# Variants of a minibinder against a four helix bundle protein

We start with a 91-residue minibinder that rests its first and third helices against a four helix bundle protein from Nostocales.

Here is the target: MTFEFERSEWSRSAESNKDFISKQAIALKEAKETRYWLKLLVKSEIMPEVKIVSLLDECEQLIRIIAKSIVTSKEKS

And here is the starting design: PNINPDEYTSLDDLSRDIAAWLRSIIARLRANLLEVPAQPEIRAIIRELAGAGKRLSRSETIAYVLRIKYDRAVEDAAEALGISVEEFLNQ

Computed backbone of the complex, before any changes:
């Protein structure tokens, strides 16, 4: 006897919010690590600066978005 | 990509789109590195790491290439920040 519908309706918003925060914490760490290496590439001059500066700017934007999303999710839980 | 967290109604969708953007940034950086001309040693190292180094993240792969090709640039960067090379690479 298996009635999965009842199980699927409990507590999903709380677990989804916690899971989101956990995933974003991992993504934030990875994004900051990527930003670090992008800055190193700028100093090394291994490639045209215009390509690195644009990617670094995207990475900075992403870091801010991730951080805001974590804060917002914690405030709404 | 145009991600505005306030416009999302699904946290799973937001999480997926964030992860995709990060992977896109890393992939584009890696692709640019592989297109550096006249650096056969660097291309060979990247291929070897990709074949044997499934244990390395993309950031670690880039760091390894930089250390081999541009040791002086890494030393200069660490000196400019007033930290050791090991500290610079482990941040």
């Amino acid at each position: 006897m298996t009635f999965e519908f009842e199980r699927s309706e409990w507590s999903r918003s709380a677990e989804s919010n916690k899971d989101f925060i956990s995933k974003q914490a991992i993504a934030l760490k990875e994004a900051k690590e990527t930003r670090y290496w992008l800055k190193l590439l700028v100093k090394s001059e291994i490639m045209p600066e215009v390509k690195i500066v644009s990617l670094l700017d995207e990475c900075e934007q992403l870091i801010r978005i991730i951080a805001k999303s974590i804060v917002t999710s914690k405030e709404k839980s | 990509p145009n991600i505005n967290p306030d416009e999302y109604t699904s946290l799973d969708d937001l999480s997926r789109d964030i992860a995709a953007w990060l992977r896109s940034i890393i992939a584009r950086l890696r692709a640019n590195l592989l297109e550096v001309p006249a650096q056969p040693e660097i291309r060979a190292i990247i291929r070897e790491l990709a074949g044997a180094g499934k244990r390395l993240s993309r950031s670690e792969t880039i760091a390894y290439v930089l250390r081999i090709k541009y040791d002086r640039a890494v030393e200069d960067a660490a000196e400019a920040l007033g930290i050791s090379v090991e500290e610079f690479l482990n941040q």

Along binder helix 1, L11, L14 and S15 gather around target F20, while I18, W21, L22 and I25 cover a hydrophobic strip that includes target L62 and I66. On binder helix 3, L66 meets target L40, L41 and I46. All structures are models, and computation rather than experiment tells us whether binding improves, weakens or holds. We compare each mutant with the reference, the best design so far.

1. We begin with L14V, and predicted affinity is far lower. Binder L14 lies against target F20, but with valine the complex cannot be placed reliably. Perhaps the shorter, β-branched side chain reaches the ring poorly and suits the helix less well.

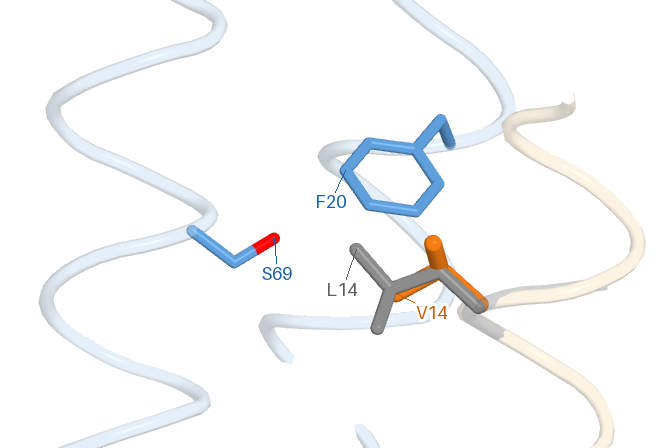
Binder L14V is shown near target F20 and S69, with the old side chain gray, the new one orange and target residues blue. Only one of the repeated predictions is pictured each time, with dashes for its possible hydrogen bonds; the text follows the consensus of the predictions, so the two can differ.

2. I18K is predicted to destabilize the complex severely. The isoleucine touches target I66, whereas the lysine mutant gives no trustworthy arrangement to inspect. A plausible cause is the cost of burying a charge against a hydrophobic surface.

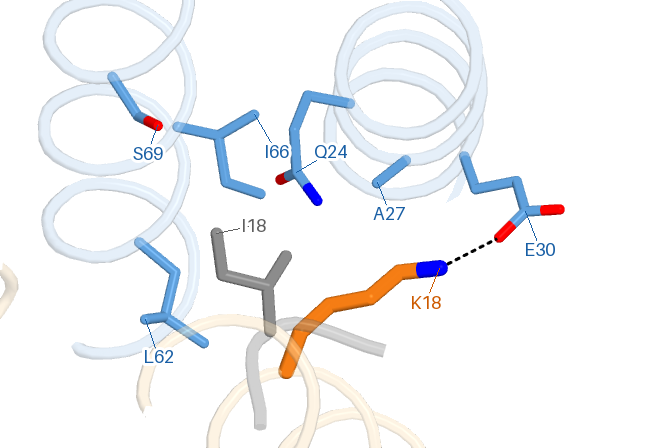
Binder I18K appears among target residues including Q24, E30, L62 and I66.

3. R28K/L66Q is predicted to be very harmful. Binder R28 leans on target L55 and forms a salt bridge with E58, while binder L66 covers the patch around target L41. Lysine keeps the charge but loses the guanidinium group, and glutamine makes a hydrophobic position polar. With no dependable model of this double mutant, either could be responsible.

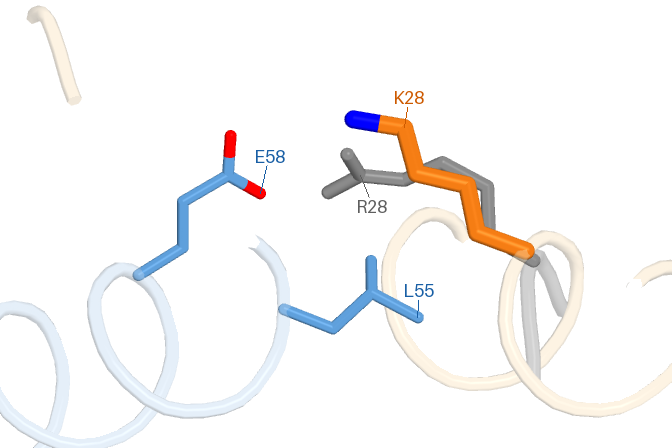
Binder R28K is shown beside target L55 and E58.

4. With N32L/D76K, predicted affinity is higher. On helix 1, leucine touches target M47 as asparagine did, and its hydrocarbon may suit methionine better. Position 76, on helix 3, has no persistent partner before or after. Elsewhere, binder L29 gains target T34 and binder L66 loses target I46. We cannot separate the two mutations, and both go into the new reference.

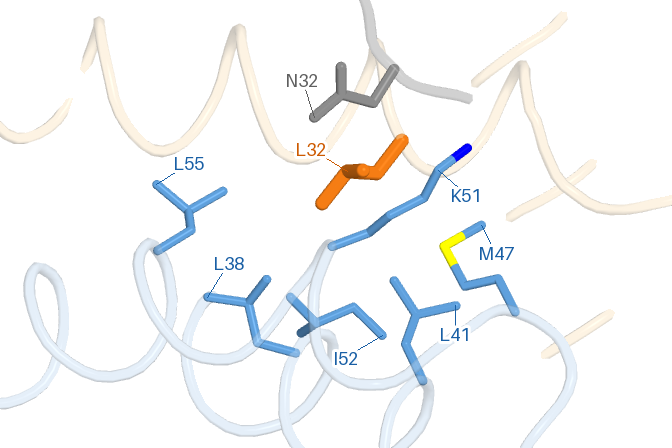
Binder N32L appears with target residues including L41, M47, K51 and L55.

5. P5W/V85Y is predicted to be harmful. In the binder's opening loop, tryptophan extends proline's contact with target I65 to K68 and S69. On helix 4, tyrosine adds packing and a hydrogen bond to target Y36. However, the salt bridge from binder D6 to target K68 disappears. That loss, or a more flexible loop without proline, may outweigh the added contacts.

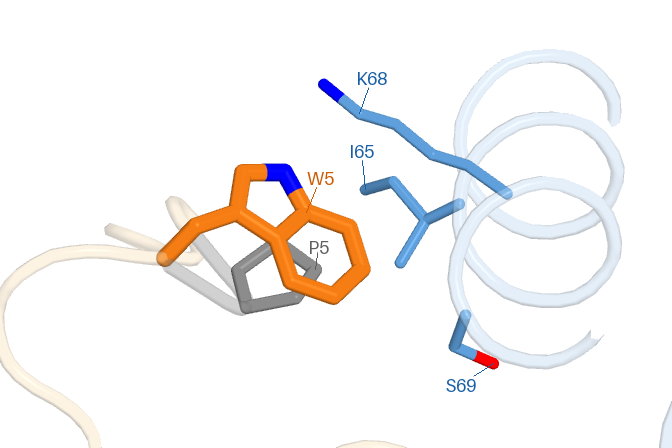
Binder P5W is shown with target I65, K68 and S69.

6. For L14H, predicted affinity is lower. Histidine keeps target F20 and adds a hydrogen bond to S69, but the binder shifts, and its P5, D6 and L11 lose target I65, K68 and N17, respectively. Together with L14V, this suggests that both the shape and the nonpolar character of leucine matter.

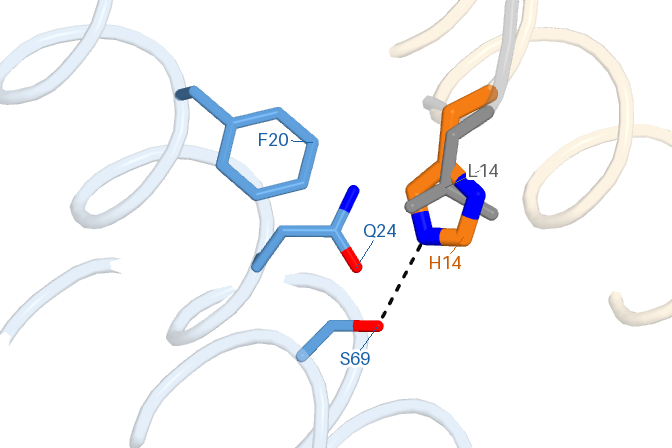
Binder L14H appears near target F20, Q24 and S69.

7. E86Q/L89F is predicted to be harmless, though no improvement, so we keep the reference. Both positions lie on helix 4. Neither residue at 86 engages the target, and phenylalanine at 89 gives up leucine's contact with target Y36, apparently at little cost.

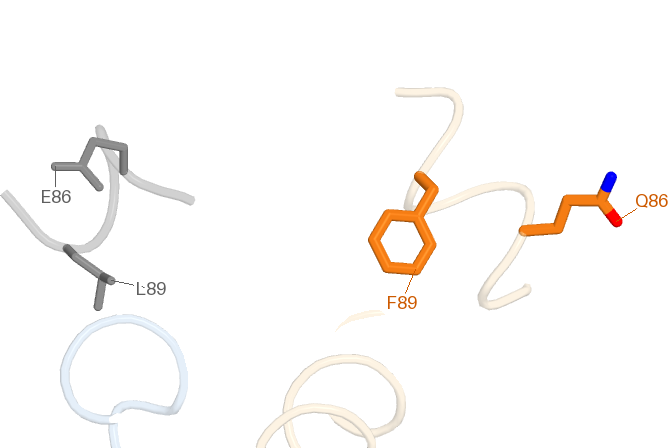
Binder E86Q/L89F is shown with the old binder overlaid on the new pose and no target residue close enough to draw.

8. W21Y/R58D leaves predicted affinity about the same. Tyrosine retains the hydrogen bond to target E58 and the packing against E58 and L62, so a smaller aromatic donor seems sufficient. It loses target I65, which binder P1 now touches. Binder position 58 stays out of contact with either charge.

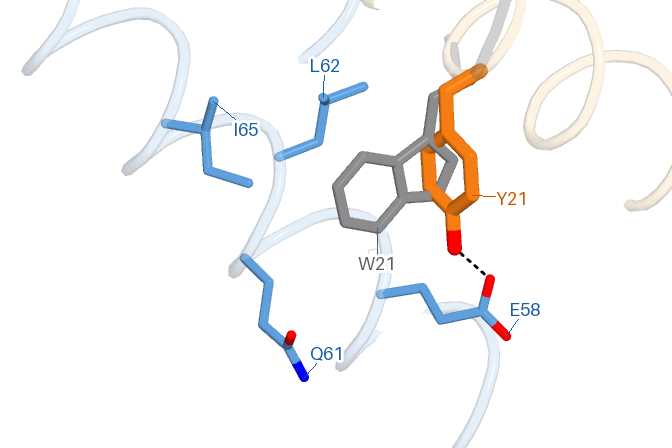
Binder W21Y appears with target E58, Q61, L62 and I65.

9. L33M is predicted to be neutral. This helix 1 side chain trades target L41 for W37, while binder L66 and K69 pick up target I46. It looks like an even exchange of hydrophobic contacts.

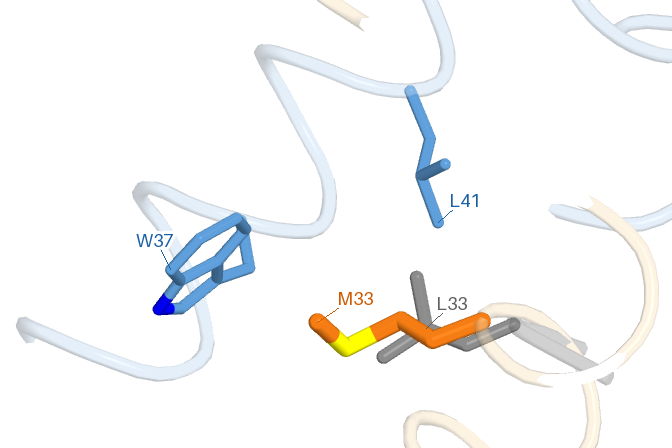
Binder L33M is shown beside target W37 and L41.

10. With L89V, predicted affinity hardly moves. Valine lacks leucine's contact with target Y36, and some helix 3 contacts rearrange. Two different replacements have now lost Y36 without an evident penalty, which suggests that this contact contributes little.

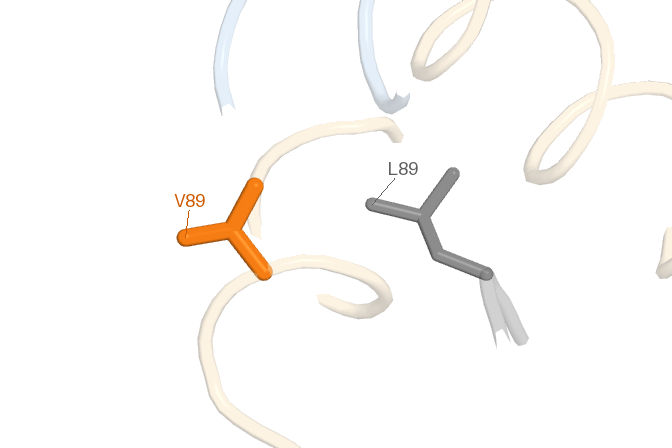
Binder L89V is shown with the old binder superimposed on the new pose and no target residue within drawing range.

11. R67S is predicted to be harmless. The arginine on helix 3 rests against target W37, and the much shorter serine has no lasting partner. Other binder residues also touch W37, which may make this contact dispensable.

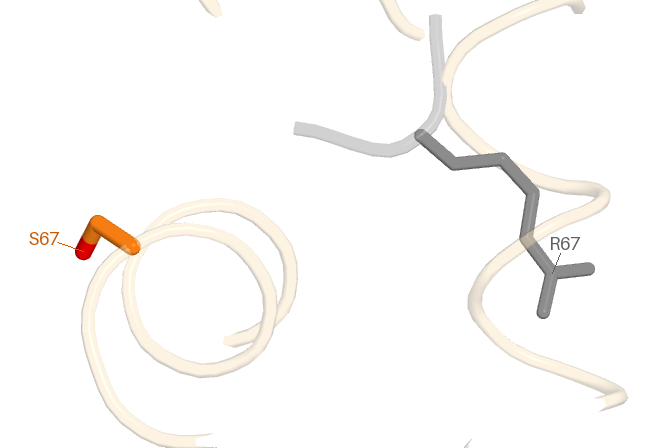
Binder R67S appears with the old binder laid over the new pose and no target residue near enough to show.

12. K69V is predicted to stabilize the complex greatly. In the reference, this helix 3 lysine has no consistent contact, whereas valine nestles against target L40, L41 and I46. A compact nonpolar side chain probably fits that patch better than a long charged one. Binder Y70, R72 and A73 also gain target W37, S44 and L40, respectively, although binder L29 and A63 let go of W37. This mutant becomes the reference.

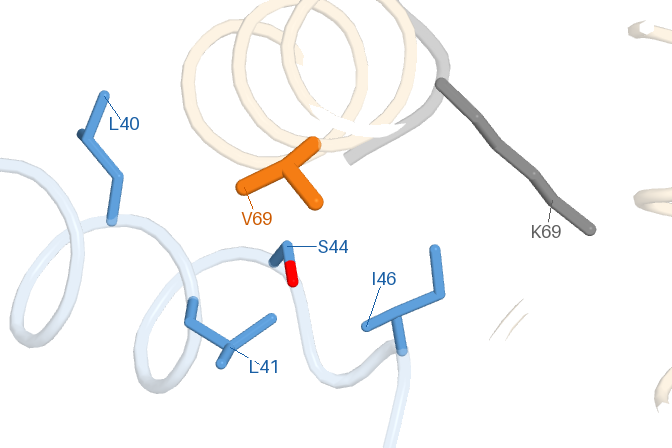
Binder K69V is shown with target L40, L41, S44 and I46, the old binder overlaid on the new pose.

13. For A77E, predicted affinity is essentially unchanged. The helix 3 alanine only grazes target K43, while glutamate lies against it and forms a salt bridge. The attraction may simply be offset by the cost of taking both charges partly out of water.

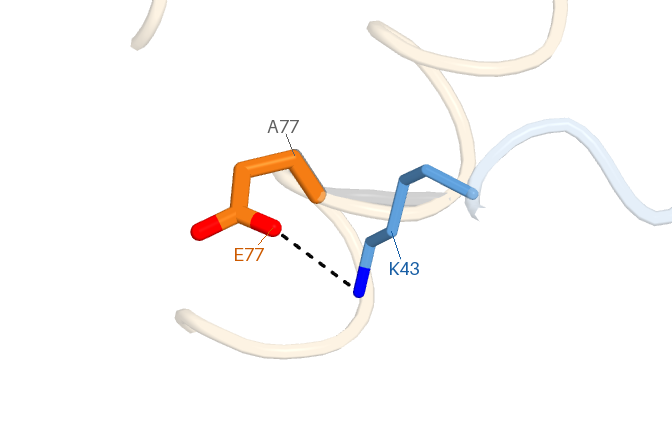
Binder A77E appears next to target K43.

14. With R72P, predicted affinity is much lower. Arginine's contact with target S44 goes, binder V69 loses target L40 and L41, and binder L66 loses target W37. New contacts elsewhere do not compensate. Proline cannot donate a backbone hydrogen bond, so it likely distorts helix 3 just where it meets the hydrophobic patch.

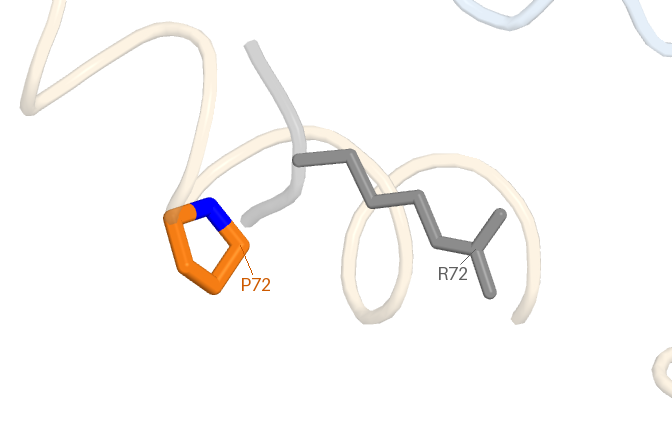
Binder R72P is shown with the old binder superimposed on the new pose and no target residue close enough to draw.

15. I3V/I18S is predicted to be roughly neutral. Loop position 3 moves from target I65 to S13, and serine at 18 still touches target I66, though binder S15 loses its hydrogen bond to target Q24. Recall I18K: this site may accept a small polar group more readily than a long charged one, but the different reference and the second mutation cloud the comparison.

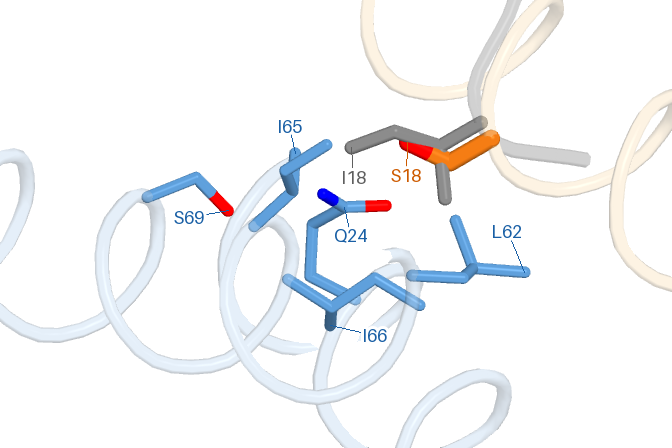
Binder I18S appears among target Q24, L62, I65, I66 and S69.

16. L22V leaves predicted affinity much as it was. Leucine spans target A27, E30, A31 and L62, while valine keeps only L62, and binder L29 regains target T34. The contacts do not clearly explain why the smaller side chain costs so little.

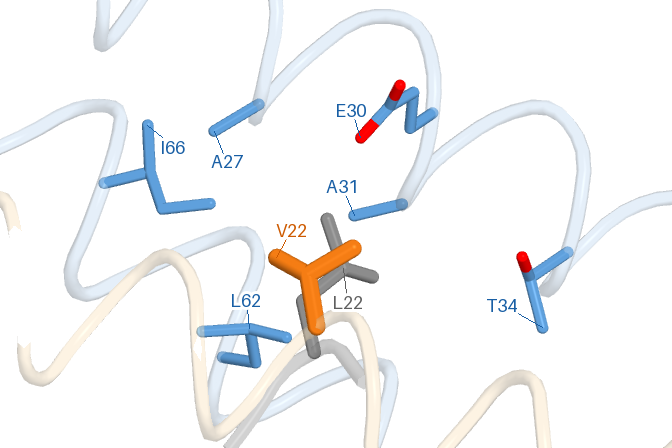
Binder L22V is shown with target residues including A27, E30, A31 and L62.

The best design overall is therefore mutant 12, which carries N32L/K69V/D76K. Its predicted affinity is far higher than that of the start, and its interface is modelled with confidence.

Here is its sequence: PNINPDEYTSLDDLSRDIAAWLRSIIARLRALLLEVPAQPEIRAIIRELAGAGKRLSRSETIAYVLRIVYDRAVEKAAEALGISVEEFLNQ

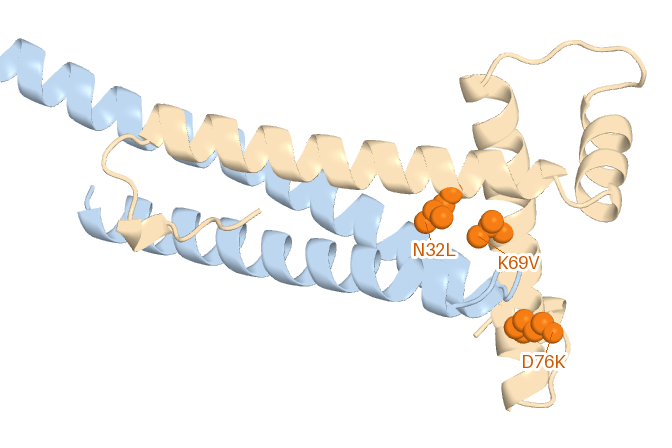
The whole final complex shows the target in pale blue and the binder in pale orange, with side chains that differ from the start as orange spheres.

So what does this target want? On binder helix 1, the predictions favor leucine at 14 against target F20, and an aromatic hydrogen-bond donor at 21 facing target E58. The best design also keeps binder I25 on the hydrophobic strip and R28 paired with target E58. On helix 3, the clearest preference is for compact, nonpolar valine at 69, against target L40, L41 and I46. Binder L32 and K76 are favored as a pair, and in the final model the first touches target M47 while the second forms a salt bridge with target E45.

Binder positions 22, 33, 67, 77 and 89 tolerate the replacements tried. The predictions argue against valine or histidine at 14, lysine at 18, proline at 72, and the combinations R28K/L66Q and P5W/V85Y. Overall, they favor intact helices with well-fitted nonpolar side chains over simply adding contacts.